The target is L-rhamnose mutarotase: MRSVLALDLKDDAELIAQYEAHHRRIWPEIARHLRQHGVTAMEIYRLGTRMMMIMETDDAVFDAAAMAAATADDPKVREWEELMWRFQAPTPWTPTGQKWIPMTRIFDLAGQAGEEDQED

The starting binder is a nanobody, numbered sequentially rather than by an antibody scheme: EVQLVESGGGVVQPGGSLRLSCAASGFTFSEYNMYWYRQAAGIERELIASIKTKGYTNYVDSVKGRFTISRDNSENTMYLQMNSLRAEDTGLYYCAALDPEDVFGGPDYWGQGTLVTVSS

A model of the two together, with the target as the first chain:
């Protein structure tokens, strides 16, 4: 399954640079945590203070509630999440207490009629 | 309004069986991942079983082979069949629901719980 999520950064050039530096090489414990729970790909993009994450998960393995429970039980993962809040900010649409929130897909070319379905 | 209502708890002897139900309303049940948690006295709530929208199931080791999670989307109901019950299975059993798009964090909705007591 592919998921697309949004989160903002605080509007501070030094904090943004530090956030990016942390992501050039994340803590090994975080990479292990993601892979163990079936995250098969993850990319984060930034434009100004807005970020987008593209994440892919293995449907047979990934379980968001199980990953959240494991996060609560791992001090190193909690420490990383707290560190990230130094830099991150909610979007205008982020509900209170949430971080990364899903974006709505509004278009999918694969769901559109192909050339062979059209007549001149 | 979302509601999750557990039922089927009671007192059983070790080695006995019990079937829990979770009746759901206020959301599109077939689009949610569903979970059973349990809480023994003085301990944090623990995830014990999950069933995803695509039918994948997962169990913690302590219940694997003894408990079976299932769902009936036409009745908006999830079940937990508990066999070979042990004293350590005593606790308050909660159902929970999570939108698959919420790939971070724990369940969105929780029931009130149903008590299971295993005693001779």
């Amino acid at each position: 399954m592919r998921s697309v999520l949004a989160l903002d950064l605080k509007d501070d050039a030094e904090l943004i640079a530090q956030y990016e530096a942390h992501h050039r090489r994340i803590w090994p414990e975080i990479a292990r945590h993601l892979r163990q729970h079936g995250v098969t790909a993850m990319e984060i993009y930034r434009l100004g203070t807005r970020m987008m994450m593209i994440m892919e998960t293995d449907d047979a393995v990934f379980d968001a509630a199980a990953m959240a429970a494991a996060t609560a039980d791992d001090p190193k993962v909690r420490e990383w999440e707290e560190l990230m809040w130094r830099f991150q900010a909610p979007t205008p649409w982020t509900p209170t207490g949430q971080k990364w929130i899903p974006m709505t897909r509004i278009f999918d070319l694969a769901g559109q009629a192909g050339e062979e379905d059209q007549e001149d | 309004e979302v509601q999750l209502v557990e039922s089927g708890g009671g007192v059983v002897q070790p080695g006995g069986s019990l079937r829990l139900s979770c009746a759901a309303s206020g959301f599109t049940f077939s689009e949610y991942n569903m979970y059973w948690y349990r809480q023994a006295a003085g301990i944090e709530r623990e995830l014990i079983a999950s069933i995803k929208t695509k039918g994948y199931t997962n169990y913690v080791d302590s219940v694997k082979g003894r408990f079976t999670i299932s769902r009936d989307n036409s009745e908006n109901t999830m079940y937990l069949q508990m066999n070979s019950l042990r004293a350590e299975d005593t606790g308050l059993y909660y159902c929970a629901a999570l939108d698959p798009e919420d790939v971070f964090g724990g369940p969105d909705y929780w029931g009130q719980g149903t008590l299971v007591t295993v005693s001779s």

Every structure and binding outcome here is predicted by computation, and none is measured.

The first step puts valine in place of Pro107, in the binder's CDR3, and binding is presumably reduced. Pro107 has no lasting contact with the target, yet the variant cannot be placed on it with confidence. Contacts do not explain the loss; proline's rigid ring may help shape the loop. The starting design remains the baseline.

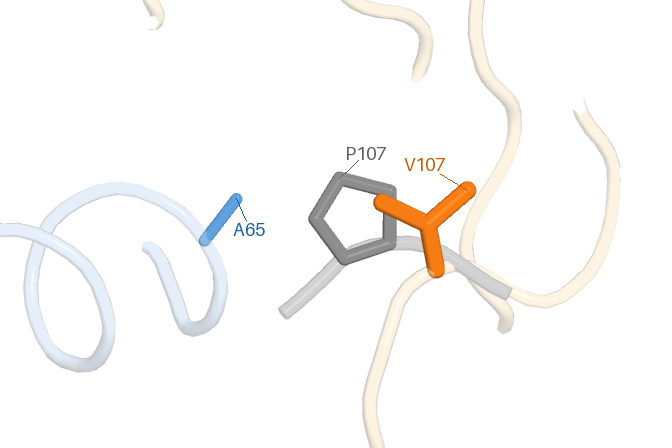
Valine in place of Pro107 near target Ala65, with the old side chain gray, the new one orange and the target's residues blue. Only one of the repeated predictions is pictured each time, with dashes for its possible hydrogen bonds; the description keeps to bonds found in a majority of the models.

Asparagine in place of Lys52 in CDR2, with phenylalanine in place of Leu98 in CDR3, is a probable impairment. In the baseline, Lys52 hydrogen-bonds to the backbone of target Asp59 and Phe62, while Leu98 grazes target Ala64 and Ala65. The variant has no reliable bound arrangement, and this step cannot separate the effects of its two mutations.

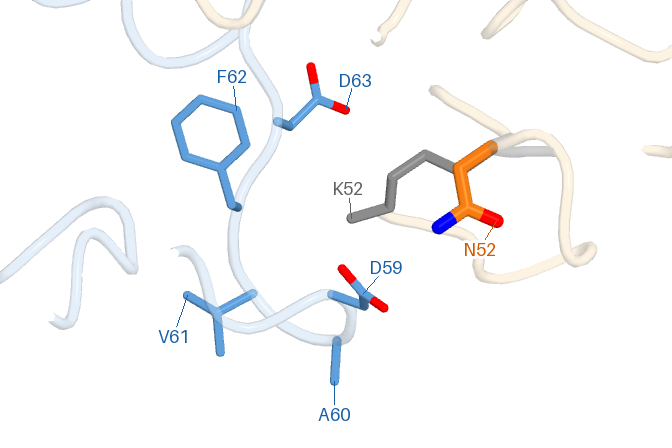
Asparagine in place of Lys52, overlaid on the baseline pose beside target residues Asp59 through Asp63.

Relative to the baseline, aspartate in place of Gly105 in CDR3 makes the predicted interaction weaker. The glycine lies just within reach of target Ala64, Ala65 and Ala68, and with aspartate the binder's placement becomes uncertain. A carboxylate plausibly fits poorly beside these alanines, whose methyl groups offer nothing to offset its charge.

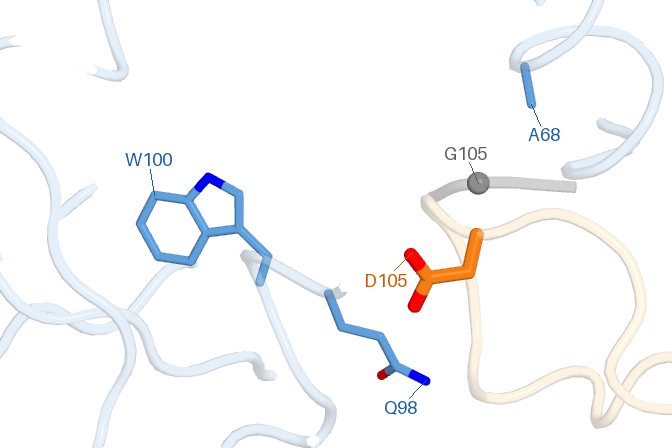
Aspartate in place of Gly105, with target Ala68, Gln98 and Trp100.

With methionine in place of Tyr35 in CDR1, binding is presumably much reduced. The tyrosine hydrogen-bonds to target Asp63 and rests against both that residue and Ala65. Methionine has neither the hydroxyl nor the flat ring, which may be why no convincing complex emerges.

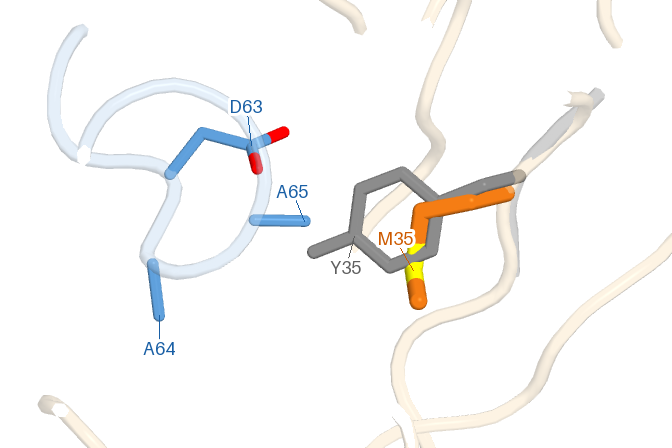
Methionine in place of Tyr35, with target Asp63, Ala64 and Ala65.

Tyrosine in place of Gly106 in CDR3 is a probable impairment. Gly106 makes no consistent target contact, and the variant's position is unresolved, so no particular lost interaction accounts for the result. The loop may need glycine's small size or backbone freedom here.

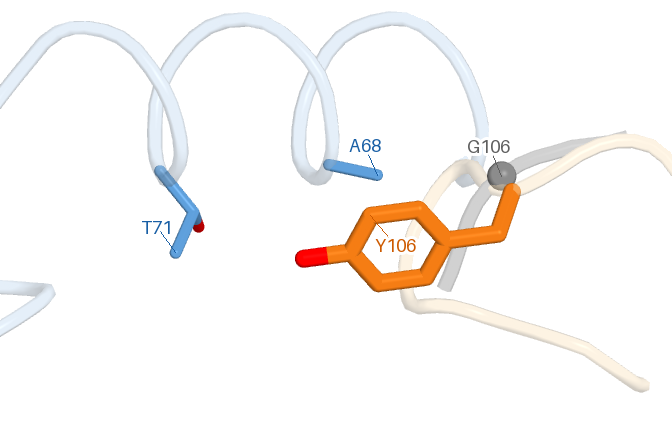
Tyrosine in place of Gly106, overlaid on the baseline pose with target Ala68 and Thr71.

Compared with the baseline, still the starting design, arginine in place of Asn58 in CDR2 makes the modelled interaction stronger. The asparagine has no regular partner on the target, whereas arginine lies against target Ala66. Its longer side chain seems to span a gap that asparagine cannot. Arg58 is carried forward.

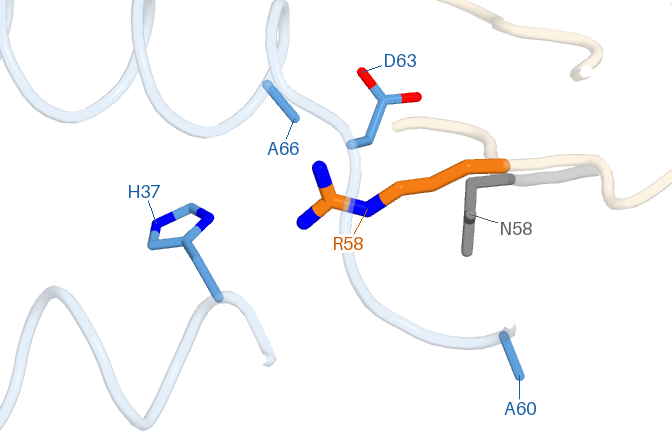
Arginine in place of Asn58, with target His37, Ala60, Asp63 and Ala66.

With asparagine in place of Ser50 in CDR2 and isoleucine in place of Glu101 in CDR3, binding is presumably enhanced. The partners stay the same: binder position 50 hydrogen-bonds to target Asp63, and position 101 sits against target Pro102. Isoleucine may suit the nonpolar proline ring better than glutamate does, or asparagine may meet the aspartate at a better angle, but neither is tested alone. Both join the baseline.

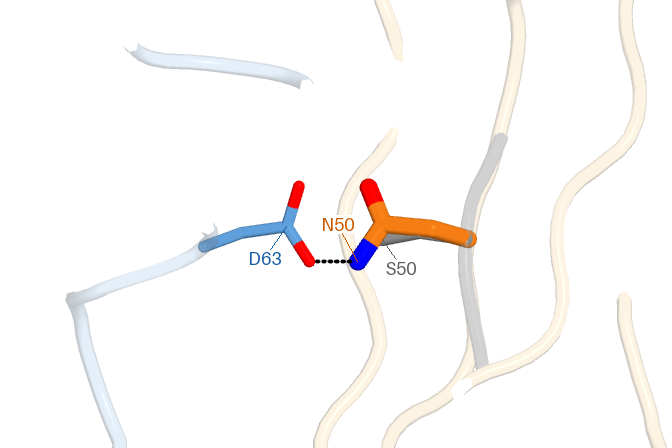
Asparagine in place of Ser50, with target Asp63.

Leucine in place of Phe104 and arginine in place of Gly106, both in CDR3, amount to a probable impairment. Phe104 nestles among target Leu5, Met53, Met55, Met67 and Trp100. The leucine leaves this hydrophobic cluster for target Pro102, which binder Ile101 no longer contacts. Position 106 trades a faint touch on target Ala65 and Ala68 for one on Gln98. The loop appears to shift, and either mutation could be responsible.

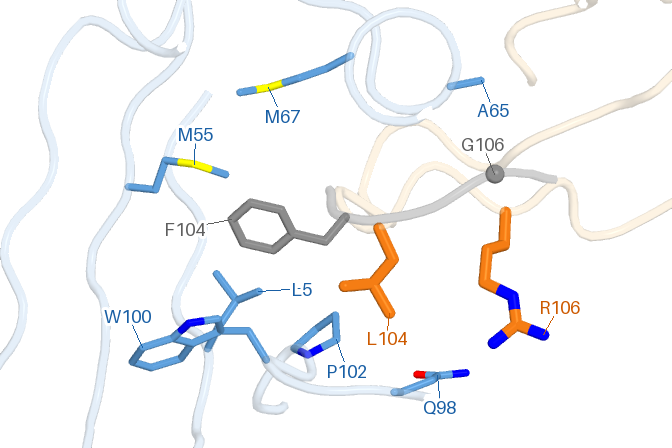
Leucine in place of Phe104 and arginine in place of Gly106, with target Leu5, Met55, Ala65, Met67, Gln98, Trp100 and Pro102.

Against the baseline, histidine in place of Tyr35 makes the computed interaction weaker. Histidine keeps the hydrogen bond to target Asp63 and the packing with Asp63 and Ala65, and binder Leu98 even gains contact with target Ala64 and Ala65. The contacts therefore do not explain the decline, though the smaller ring may fit less well. Tyr35 stays.

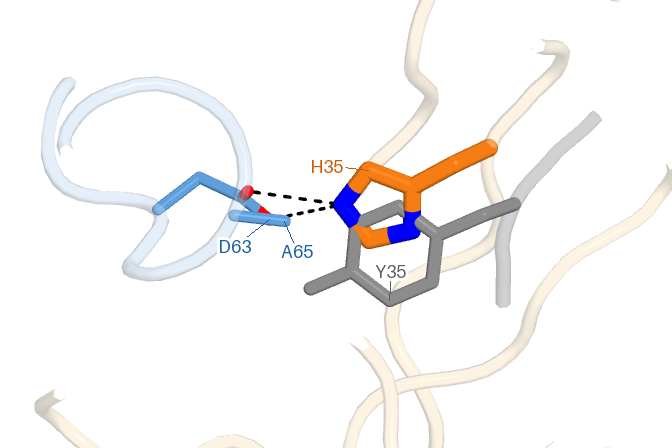
Histidine in place of Tyr35, with target Asp63 and Ala65.

With alanine in place of Tyr35 and isoleucine in place of Phe104, binding is presumably reduced by a wide margin. The pair removes both the ring that engages target Asp63 and the ring that occupies the hydrophobic cluster, and no trustworthy placement remains. Each loss could matter, but their shares are unknown.

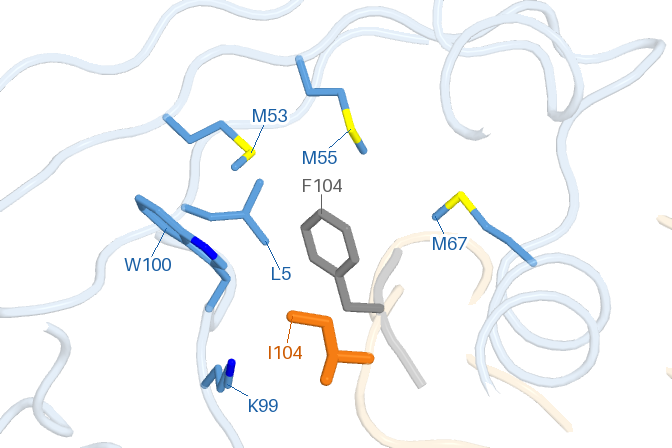
Isoleucine in place of Phe104, overlaid on the baseline pose with target Leu5, Met53, Met55, Met67, Lys99 and Trp100.

Arginine in place of Lys54 in CDR2 is a probable wash. Either side chain forms a salt bridge with target Asp59, suggesting that positive charge matters more here than the group carrying it. Binder Lys52 also gains a salt bridge to that aspartate, without evident benefit. The baseline keeps Lys54.

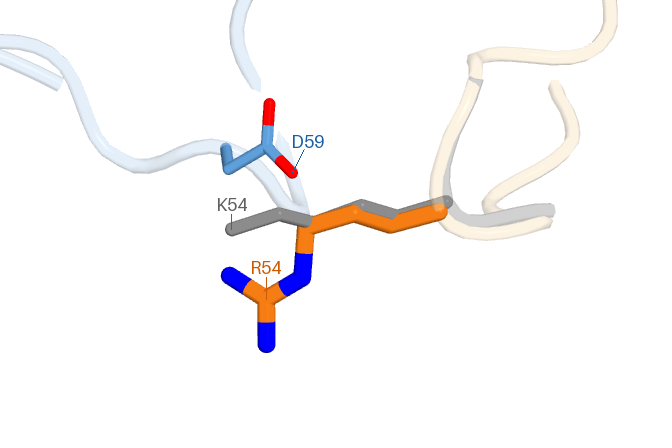
Arginine in place of Lys54, with target Asp59.

Relative to the baseline, asparagine in place of Lys52, this time alone, makes the predicted interaction stronger. Asparagine keeps the hydrogen bond to the backbone of target Asp59 and gives up the one to Phe62, while binder Lys54 now also leans against Asp59. The shorter, neutral side chain may let that neighboring lysine settle closer. The earlier loss with this mutation could reflect its partner, Phe98, or the different baseline. Asn52 is carried forward.

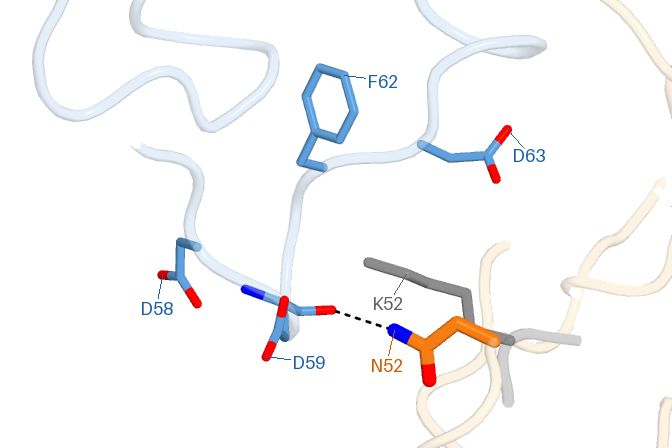
Asparagine in place of Lys52, with target Asp58, Asp59, Phe62 and Asp63.

With leucine in place of Phe104 as the only mutation, binding is presumably much reduced. Leucine still reaches target Leu5 and Trp100 but loses Met53, Met55 and Met67, and the binder's framework residue Leu47 parts from target Ala65. Hydrophobicity alone seems insufficient: methionines pack well against aromatic rings, and leucine probably leaves this space underfilled.

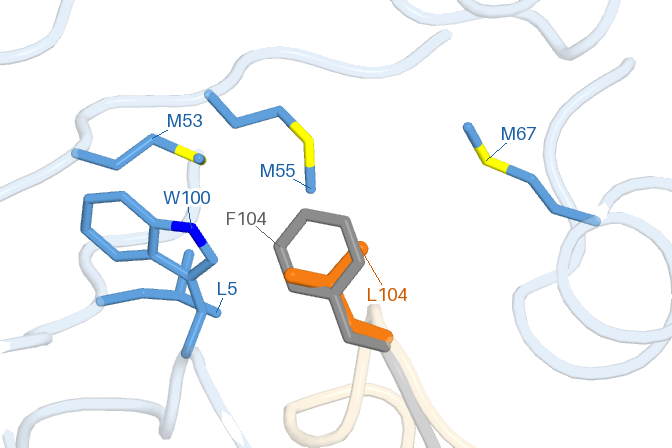
Leucine in place of Phe104, with target Leu5, Met53, Met55, Met67 and Trp100.

Asparagine in place of Tyr56 in CDR2, together with tryptophan in place of Phe104, is probably a large impairment. Tyr56 lies along target Asp59 and Ala60, whereas asparagine only skims Ala60. Tryptophan retains the target's methionines and Trp100 but exchanges Leu5 for Met42. Elsewhere, binder Asn52 loses its hydrogen bond and Lys54 its packing with target Asp59. Binder Leu47 swaps target Ala65 for Ala69, and binder Pro107 meets Ala65. The hold of CDR2 appears to loosen, whether from the missing tyrosine, the bulkier tryptophan or both.

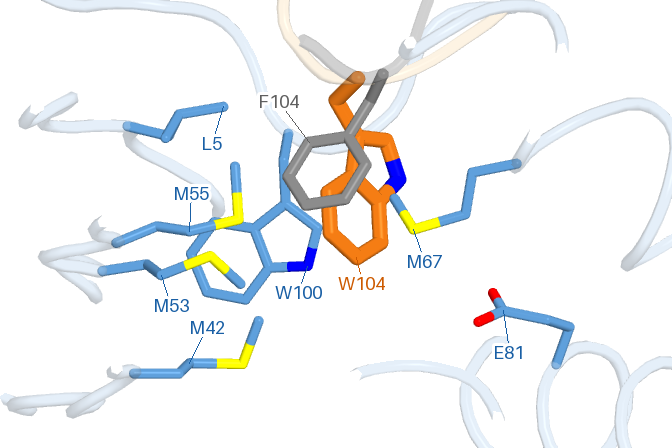
Tryptophan in place of Phe104, with target Leu5, Met42, Met53, Met55, Met67, Glu81 and Trp100.

On the present baseline, valine in place of Pro107 makes the modelled interaction far weaker. Proline now brushes target Ala65, and valine makes no persistent contact. So small a difference hardly explains so large a drop. As in the first step, an effect on the shape of CDR3 is plausible.

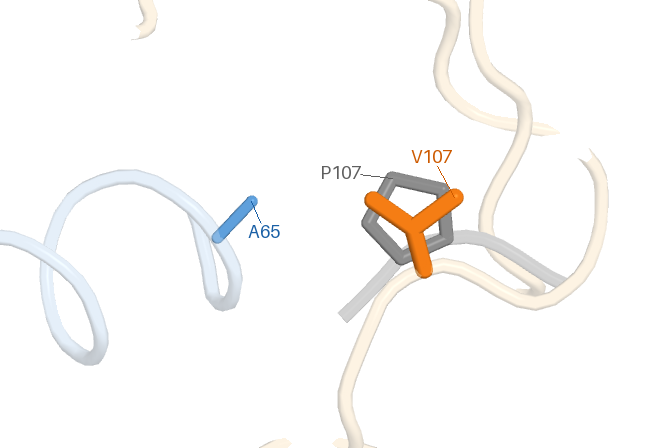
Valine in place of Pro107, with target Ala65.

With alanine in place of Asp102 and isoleucine in place of Val103, both in CDR3, binding is presumably reduced. Binder position 102 stays at the fringe of target Ala64 and Pro102, and isoleucine meets target Ser3, Leu5, Met55 and Phe62 just as valine does. Target Ala65 gains contact with binder Pro107 and loses it with Leu47. These similar contacts give no clear cause, and neither mutation can be singled out.

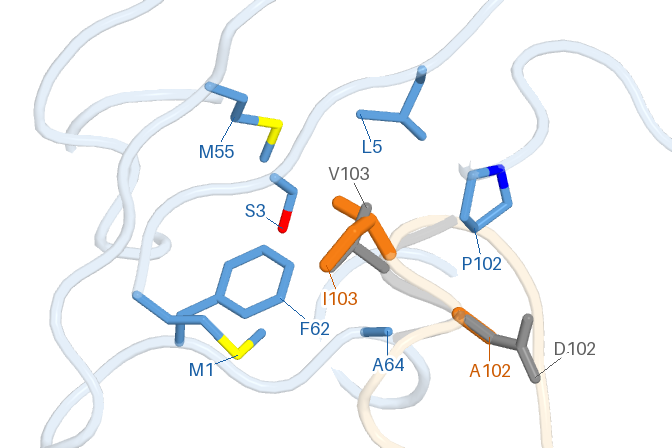
Alanine in place of Asp102 and isoleucine in place of Val103, with target Met1, Ser3, Leu5, Met55, Phe62, Ala64 and Pro102.

Glutamate in place of Val103 is probably a severe impairment. Valine covers a mostly nonpolar patch formed by target Ser3, Leu5, Met55 and Phe62, and the variant finds no dependable way to sit on the target. The likely reason is the cost of stripping water from a carboxylate with no positive partner in that patch.

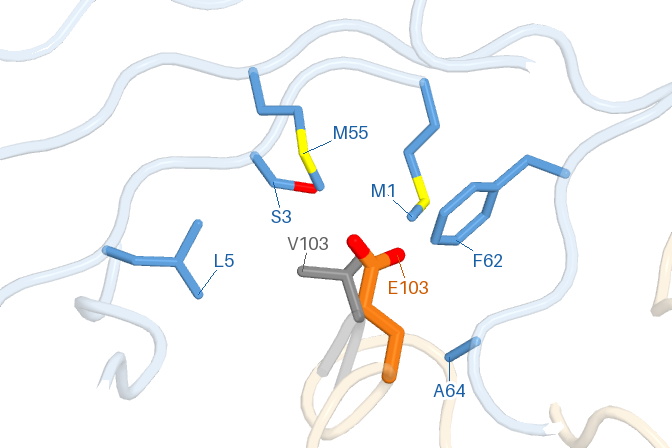
Glutamate in place of Val103, overlaid on the baseline pose with target Met1, Ser3, Leu5, Met55, Phe62 and Ala64.

Relative to the baseline, aspartate in place of Asn52 makes the expected interaction far weaker. Asparagine hydrogen-bonds to the backbone of target Asp59; with aspartate, the complex is poorly defined. The two are nearly the same size, which points to chemistry: aspartate lacks the amide donor and brings negative charge toward an acidic loop.

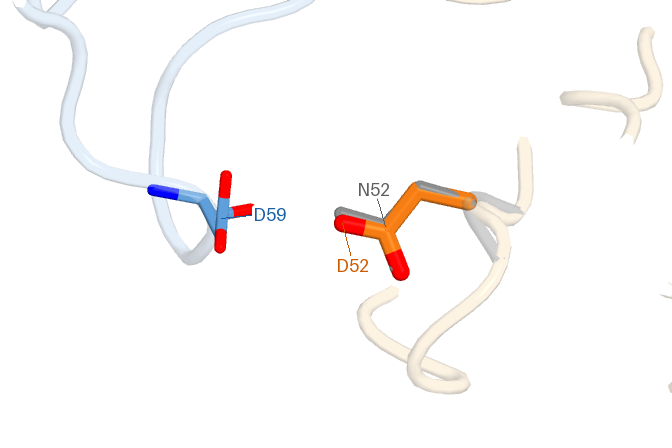
Aspartate in place of Asn52, overlaid on the baseline pose with target Asp59.

With tyrosine in place of Asn50, binding is presumably much reduced. In this baseline Asn50 rests against target Asp63, and the variant yields no credible bound position. Serine and asparagine are both accommodated here, so the large ring probably lacks room.

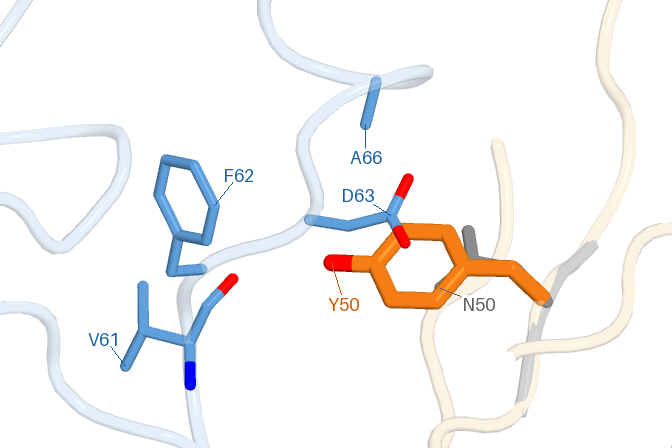
Tyrosine in place of Asn50, overlaid on the baseline pose with target Val61, Phe62, Asp63 and Ala66.

The best design overall carries Asn50, Asn52, Arg58 and Ile101. It is predicted to bind far better than the starting nanobody, and its interface is modelled with confidence.

Its sequence is: EVQLVESGGGVVQPGGSLRLSCAASGFTFSEYNMYWYRQAAGIERELIANINTKGYTRYVDSVKGRFTISRDNSENTMYLQMNSLRAEDTGLYYCAALDPIDVFGGPDYWGQGTLVTVSS

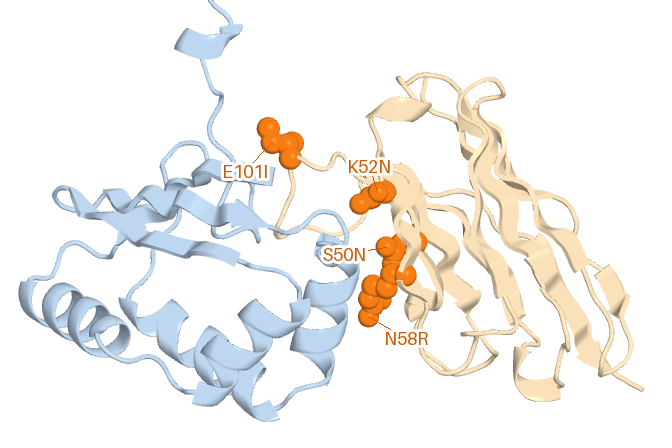
The whole final complex, with the target pale blue, the binder pale orange and the side chains that differ from the start as orange spheres.

The predictions favor a binder that covers the target's hydrophobic patch with closely fitted CDR3 side chains. At binder position 104 that means phenylalanine, set among target Leu5, Met53, Met55, Met67 and Trp100. Leucine serves much less well, while isoleucine and tryptophan appear only in unfavorable pairs. Beside it, position 103 suits a compact nonpolar residue such as valine. At the rim, binder Pro100 meets target Met1, and binder Ile101 meets target Pro102.

Along the target's stretch from Asp59 to Ala66, the predictions favor hydrogen-bond donors and well-placed positive side chains. The binder does best with tyrosine at 35 for target Asp63, neutral asparagine at 52 for the backbone of Asp59, lysine or arginine at 54 for its carboxylate, and arginine at 58 to reach Ala66. Position 50 suits a small polar residue, although the gain with asparagine is seen only alongside Ile101. Binder Tyr56 and Leu47 supply further packing on this stretch.

The changes to avoid, by these predictions, are negative charge at binder positions 52, 103 and 105, bulky side chains at 50 and 106, and smaller substitutes for Tyr35 or Phe104. Pro107 is also best kept, even though it has almost no direct contact with the target.